User: What surface does this minibinder cover on its target, an archaeal HTH arsR-type domain-containing protein?

Target: MIRMLKEAYHPNAFLSDLRNIRLGLTARTKILNFLEEKSQADAKTIAKGTGLHYGVVIHHLKLLEAEKIVERKGKRPHVWLLTGLGQKRLKY

Starting binder: QSKLSKEEKKKELKKIIEAFDAFDKQFKKFYDKDDEDDEAIEKIIKQSIQEFLKNGLLSDDGLSYNEQEEYVMDKFDFVYILKKQQ

Computed backbone of the complex, before any changes:
């Protein structure tokens, strides 16, 4: 069941500390696109909206957080949102 | 590499599915409680990596911890996609 994914990858899905393999890029792209559309969401909502497993979503959110692309607010459950850095992909 | 691998690939996939089921079960607890405990989550991820190493699904030769984690999570995403198609 391995197929080439047709959708373009989000520029911020490419992380500097990883090899950025295809399924990881796809997953991070879905999460980033979802957060761009919804502004903010908890991980449960992100998982539902992206079709990704909750634990996989948490894994990617923590990777994006480590590179300061996303951040979380509040008490548990955390609300995840793009940082200013995470919002910059077309500037000027 | 692939000439005797059909049976070996089936065995490997079965082990990956079993590891995913354990991972999934652990995360159901956090999903139900809305509790994003960073230390507990990291422990689950480490356990999944150790399961892959133990079962020969992953070699620790030349891979950093982050690379091992990414490999495991990629396999779990793949298994999740398969399970959703059933």
């Amino acid at each position: 069941m391995i197929r080439m994914l047709k959708e373009a990858y989000h520029p911020n899905a490419f992380l500097s500390d990883l090899r950025n393999i295809r399924l990881g890029l796809t997953a991070r792209t879905k999460i980033l696109n979802f957060l761009e559309e919804k502004s903010q969401a908890d991980a449960k909502t992100i998982a539902k909206g992206t079709g990704l497993h909750y634990g996989v979503v948490i894994h990617h959110l923590k990777l994006l957080e480590a590179e300061k692309i996303v951040e979380r607010k509040g008490k548990r459950p955390h609300v995840w949102l793009l940082t200013g850095l995470g919002q910059k992909r077309l500037k000027y | 590499q692939s000439k005797l691998s059909k049976e070996e690939k089936k065995k490997e996939l079965k082990k990956i599915i079993e590891a995913f089921d354990a991972f999934d079960k652990q995360f159901k607890k956090f999903y139900d409680k809305d509790d994003e405990d960073d230390e507990a989550i990291e422990k689950i991820i480490k356990q999944s990596i150790q399961e892959f190493l133990k079962n020969g699904l992953l070699s620790d030769d030349g891979l950093s911890y982050n690379e091992q984690e990414e490999y495991v999570m990629d396999k779990f995403d793949f298994v999740y996609i398969l399970k959703k198609q059933q």

Reply: It covers the target's H53, Y54, G55, I58 and H59, a patch bordered by the positively charged R19, R28, K44, R72 and R76. The binder reaches it with three helices and a loop. All structures and binding effects here are computed, with none measured.

User: Call the best design so far the parent sequence. Should a candidate with the binder mutation E42D bind worse than its parent?

Reply: No, it should bind about the same. The binder's E42, in helix 2, has no steady contact, whereas the shorter aspartate forms a salt bridge with target K62. The new pair brings no evident gain, so the parent sequence stays.

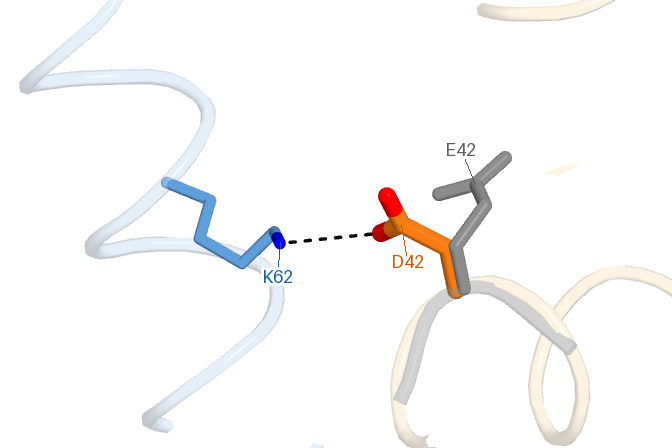
E42D beside target K62, with the old side chain gray, the new one orange and target residues blue. Dashes in these pictures mark polar contacts in a single prediction; the description keeps to bonds found in a majority of the models.

User: If the binder carried I45F, would binding get stronger?

Reply: Yes, it is predicted to strengthen. Isoleucine at this helix 2 position makes no lasting contact, but phenylalanine rests against target I58 and H59. The larger ring probably fills space that isoleucine cannot reach, and helix 3 gains contacts too. I45F is carried forward.

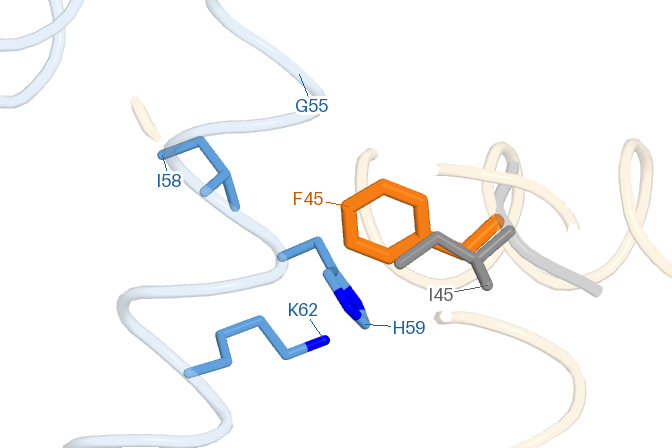
I45F with target G55, I58, H59 and K62.

User: How does F27E/E67R look for binding?

Reply: Very poor: predicted binding deteriorates sharply. In helix 1, binder F27 covers target H53, Y54 and G55, while glutamate only grazes the last two. In helix 3, E67R loses the salt bridge to target R19. Both exchanging a ring for a charge and breaking the charge pair could contribute. The candidate is dropped.

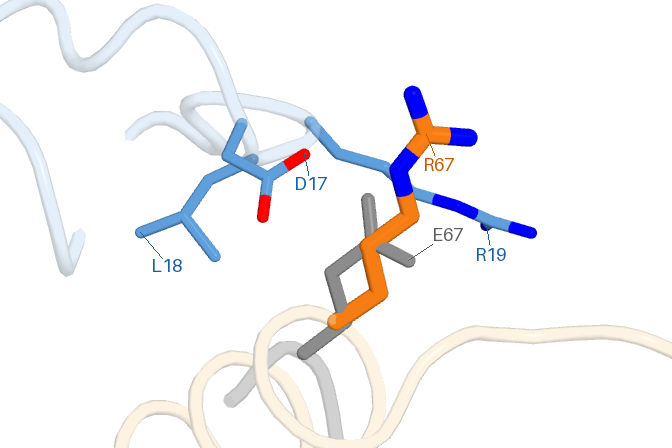
E67R with target D17, L18 and R19.

User: Characterise the binding outcome of E70R.

Reply: Predicted binding is essentially unchanged. Binder E70, in helix 3, pairs with target R28 and hydrogen-bonds to target H59. Arginine puts a like charge near R28, but bonds to the backbone of target R19 and touches target L63, which may compensate. The parent sequence stays.

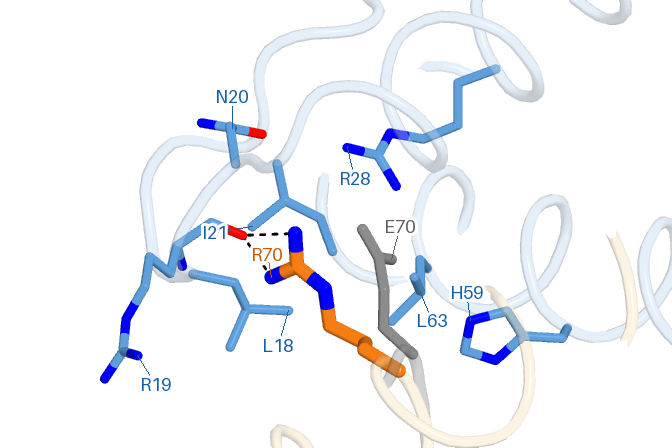
E70R with target R19, R28, H59 and L63.

User: Assume F27M/Y31E/D37N is introduced. Is binding predicted to drop?

Reply: No, it is predicted to rise. In helix 1, methionine keeps a nonpolar surface against target H53 and G55, and glutamate preserves the tyrosine's contacts with target K44 and Y54. Binder loop position 37 has no steady contact either way, but nearby D34 gains a salt bridge to target K44. No single mutation can take the credit, and all three are carried forward.

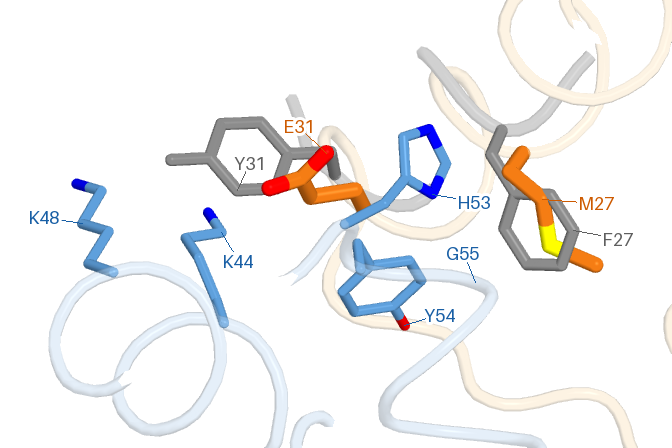
F27M/Y31E with target K44, H53, Y54 and G55.

User: Should D34G bind worse than the parent sequence?

Reply: No, it should be about level. In the binder's loop, glycine gives up the salt bridge to target K44 and most contact with target P77. It also removes a negative charge near target D42, so the effects may cancel. The aspartate stays.

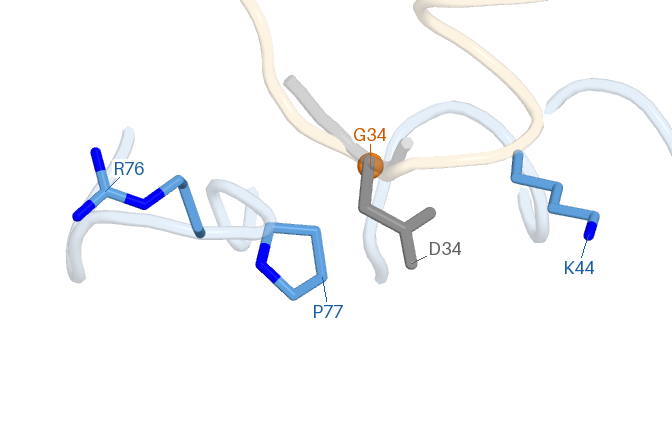
D34G with target K44, R76 and P77.

User: Would E36Y/N66K make binding stronger?

Reply: Yes, modelled binding gets stronger. Like the loop glutamate it replaces, tyrosine lies against target I58 and H78 and hydrogen-bonds to target W80, but it bonds to H78 through its backbone. Binder F30 and D32 gain backbone bonds to target Y54 and K44, while binder E31 and D34 lose polar links to K44. In helix 3, N66K sheds contacts with target D17 and L63. That suggests the gain comes from a better-seated loop, though neither mutation is tested alone. Both are kept.

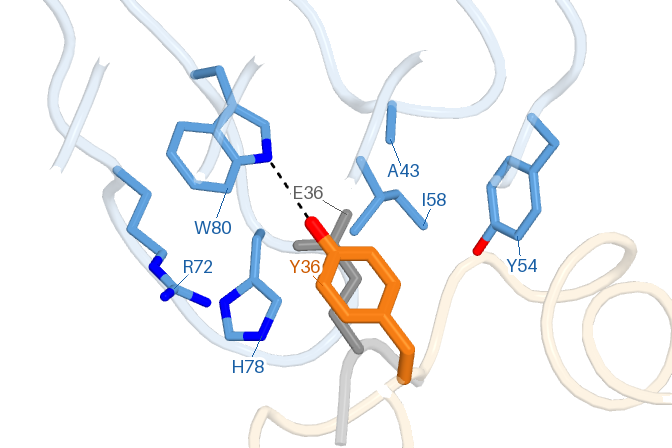
E36Y with target I58, H78 and W80.

User: How does S64T look?

Reply: Unremarkable, with computed binding unchanged. Neither serine nor threonine at this binder loop position steadily touches the target, so the extra methyl group probably has little to act on. It is not adopted.

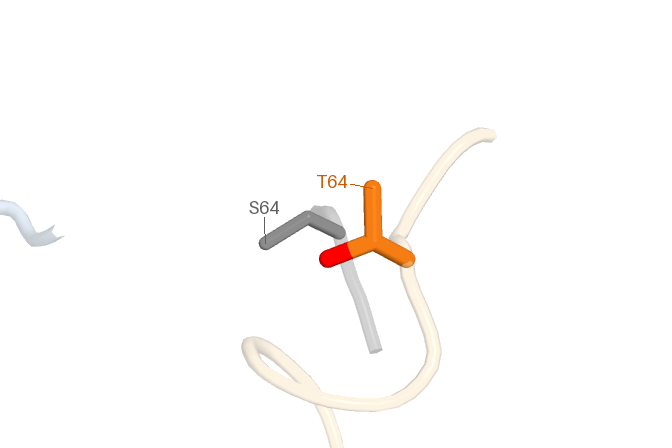
S64T, with no target residue close enough to draw.

User: What is the outcome of Y36E/N37D?

Reply: Impaired binding is predicted. Glutamate still touches target I58, H78 and W80 and adds a salt bridge to target R72, while binder position 37 remains unengaged. However, the backbone bonds from binder positions 30, 32 and 36 disappear, suggesting that loop seating matters more than another charge pair. The parent sequence stays.

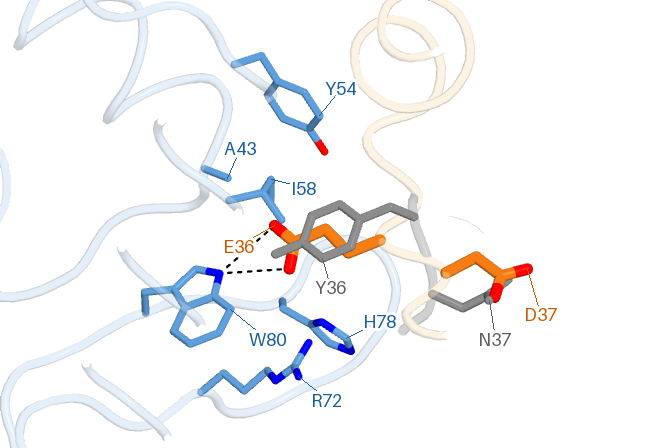
Y36E/N37D with target I58, R72, H78 and W80.

User: With F20Y/D34V/E70D, is binding predicted to drop?

Reply: Yes, it is predicted to drop. F20Y, in helix 1, retains contact with target H53, and E70D retains the bridge to target R28. The loop changes more: binder D34 nestles among target D42, A43, K44, Y54 and P77, whereas valine touches only target R76, and binder Y36 loses its hydrogen bonds. A branched side chain may displace the loop, although the other mutations could contribute. None is kept.

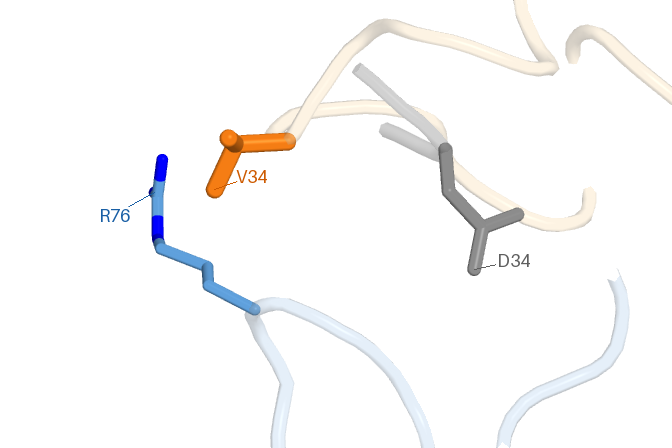
D34V with target R76, the old binder laid onto the new pose.

User: Should F23Q/D35Y/E70Q bind worse than the parent sequence?

Reply: Yes, it is expected to bind far worse. Binder F23, in helix 1, covers target H53 and G55, and glutamine loses both. D35Y leans on target R76, while E70Q trades the bridge to target R28 for contact with target L18 and I21. Since E70R is tolerated, the missing ring or a disturbed loop seems the likelier cause. The candidate is dropped.

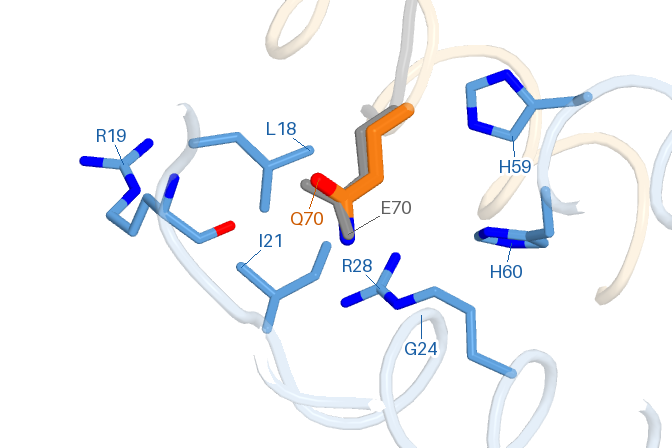
E70Q with target L18, I21 and R28.

User: If the binder carried I41L/F45L/E67K, would binding strengthen?

Reply: No, it is predicted to stay about the same. In helix 2, I41L keeps target I58 but loses target K62, and F45L loses target I58 and H59. E67K lets go of target R19. The contacts do not explain why this costs so little, given the gain from I45F. The parent sequence stays.

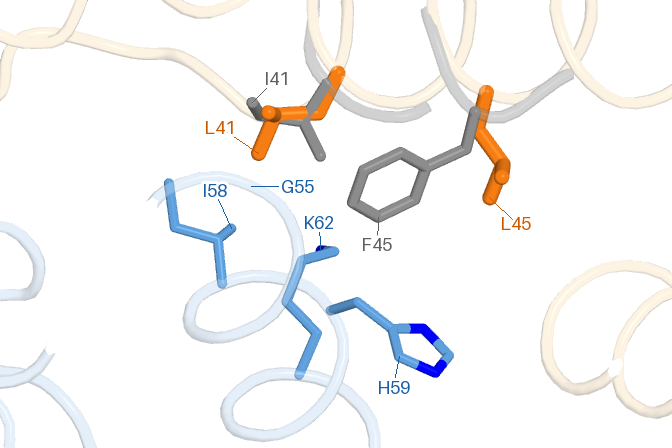
I41L/F45L with target I58, H59 and K62.

User: How does Y80F look for binding?

Reply: Neutral, by prediction. Either ring in helix 3 lies against target L52 and H53, so the hydroxyl appears dispensable. The tyrosine stays.

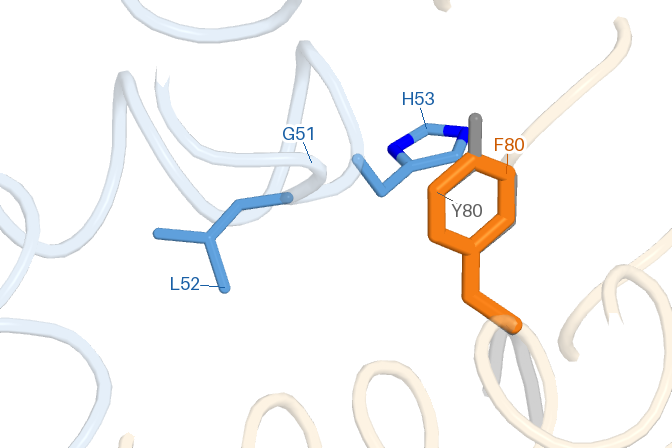
Y80F with target G51, L52 and H53.

User: Characterise the outcome of K33Q/D38E/F78A.

Reply: Modelled binding is impaired. Binder D38, in helix 2, pairs with both K62 and R72 of the target, but the longer glutamate holds only R72. K33Q and F78A remove faint contacts with target P77 and L23, and binder F30 and D32 lose their backbone bonds to the target. The cost may be shared among the mutations, and none is kept.

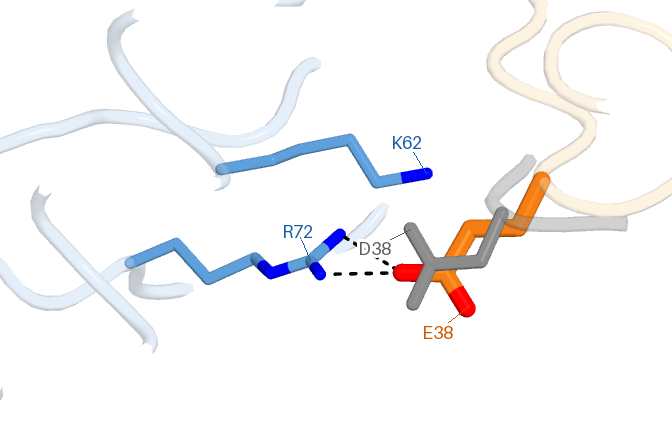
D38E with target K62 and R72.

User: Assume F20I/D24P/D77L is introduced. Is binding predicted to drop?

Reply: Yes, a steep drop is predicted. In the parent sequence, F20 and D24 engage target H53, and D77, in helix 3, touches target L23 and V56. The candidate cannot be placed reliably, so its contacts are unknown. Proline lacks the backbone hydrogen a helix needs and may distort helix 1, but that is an inference. The candidate is dropped.

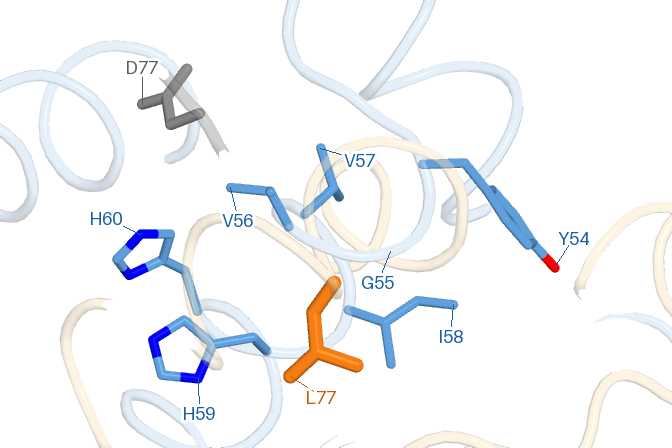
D77L near target V56, the candidate laid onto the parent's pose.

User: Should D34G/E70N bind worse than the parent sequence?

Reply: No, similar binding is expected. Glycine loses all the aspartate's contacts, including hydrogen bonds to target A43 and Y54, but again removes the like charge beside target D42. E70N exchanges target R28 for target L18 and H59. Neither original side chain seems essential, though the parent sequence stays.

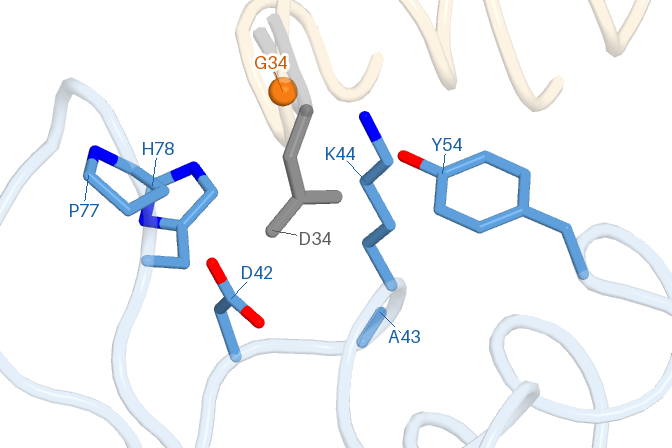
D34G with target D42, A43, K44, Y54 and P77.

User: Would E31I/E42W make binding stronger?

Reply: No, it is predicted to weaken greatly. Binder E31 rests on target Y54, and binder E42 now forms a salt bridge with target K62. Replacing both acids with hydrophobic groups may suit this positively charged surface poorly, but no trustworthy arrangement of the complex emerges to show why. Neither is kept.

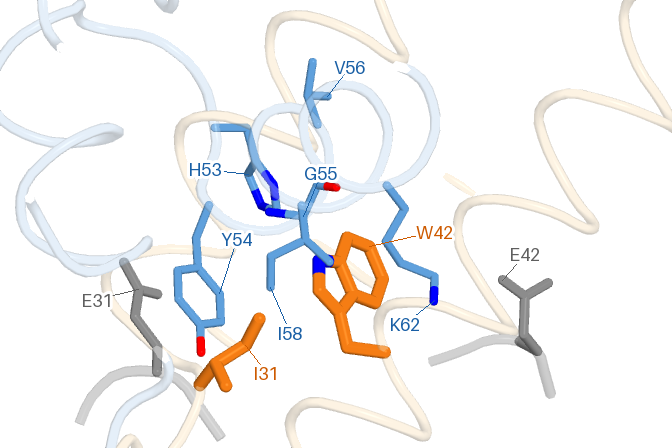
E31I/E42W with target Y54, I58 and K62, the candidate laid onto the parent's pose.

User: How does E70A/D74N/D77E look?

Reply: Unremarkable, with predicted binding level. Along helix 3, alanine loses the bridge to target R28, asparagine settles against target I21, and glutamate trades target L23 for target L52 and a bond to the backbone of target H53. These exchanges may balance, and the parent sequence stays.

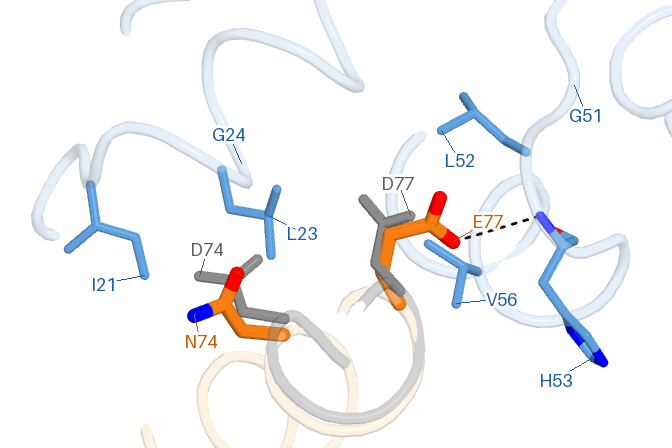
D74N/D77E with target I21, L23, L52, H53 and V56.

User: What is the binding outcome of D34E/K66Y?

Reply: Computed binding is impaired. Glutamate keeps the like charge near target D42 and the contact with target P77, but loses the aspartate's hydrogen bonds. Binder F30, D32 and Y36 also lose their backbone bonds to the target. K66Y adds contact with target L63. The longer acid may unseat the loop, though its effect is not isolated. Neither is kept.

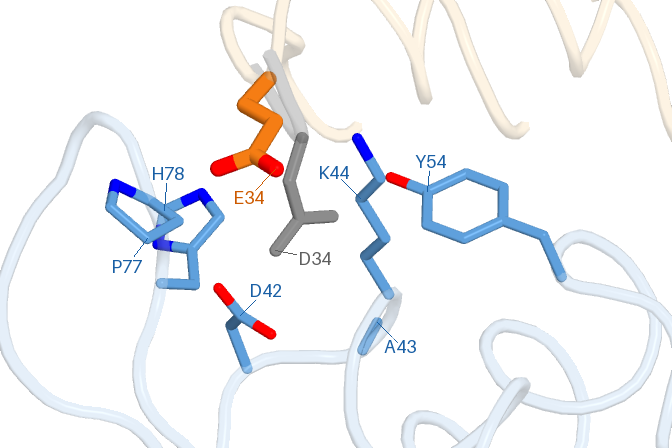
D34E with target D42, A43, K44, Y54 and P77.

User: Which design is best overall?

Reply: The one carrying F27M/Y31E/E36Y/D37N/I45F/N66K. It is predicted to bind far better than the start, with a confidently modelled interface.

Final binder: QSKLSKEEKKKELKKIIEAFDAFDKQMKKFEDKDDYNDEAIEKIFKQSIQEFLKNGLLSDDGLSYKEQEEYVMDKFDFVYILKKQQ

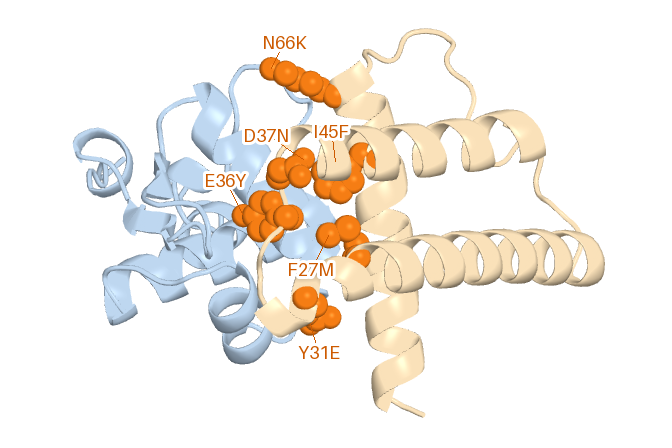
The whole final complex, target pale blue and binder pale orange, with side chains that differ from the start as orange spheres.

User: What does this target want from a binder?

Reply: The predictions favor nonpolar cover over target H53 and G55, supplied by binder F20, F23 and M27, with D24 adding a hydrogen bond and a ring at binder position 80 meeting target L52. Against target I58 and H59 they favor binder F45, the only gain isolated by a single mutation, although leucine is tolerated in one combination.

They also favor a closely seated binder loop, with Y36 against target I58, H78 and W80 and nearby backbone bonds to target K44 and Y54. Binder position 34 accepts aspartate or glycine, and acids at binder positions 38 and 42 complement target K62 and R72. Binder position 70 tolerates varied side chains.

The changes to avoid, all judged from combined mutations, are polar replacements at binder positions 23 and 27, proline within helix 1, valine or glutamate at 34, and hydrophobic replacements at both 31 and 42. An added salt bridge is not enough by itself to improve predicted binding.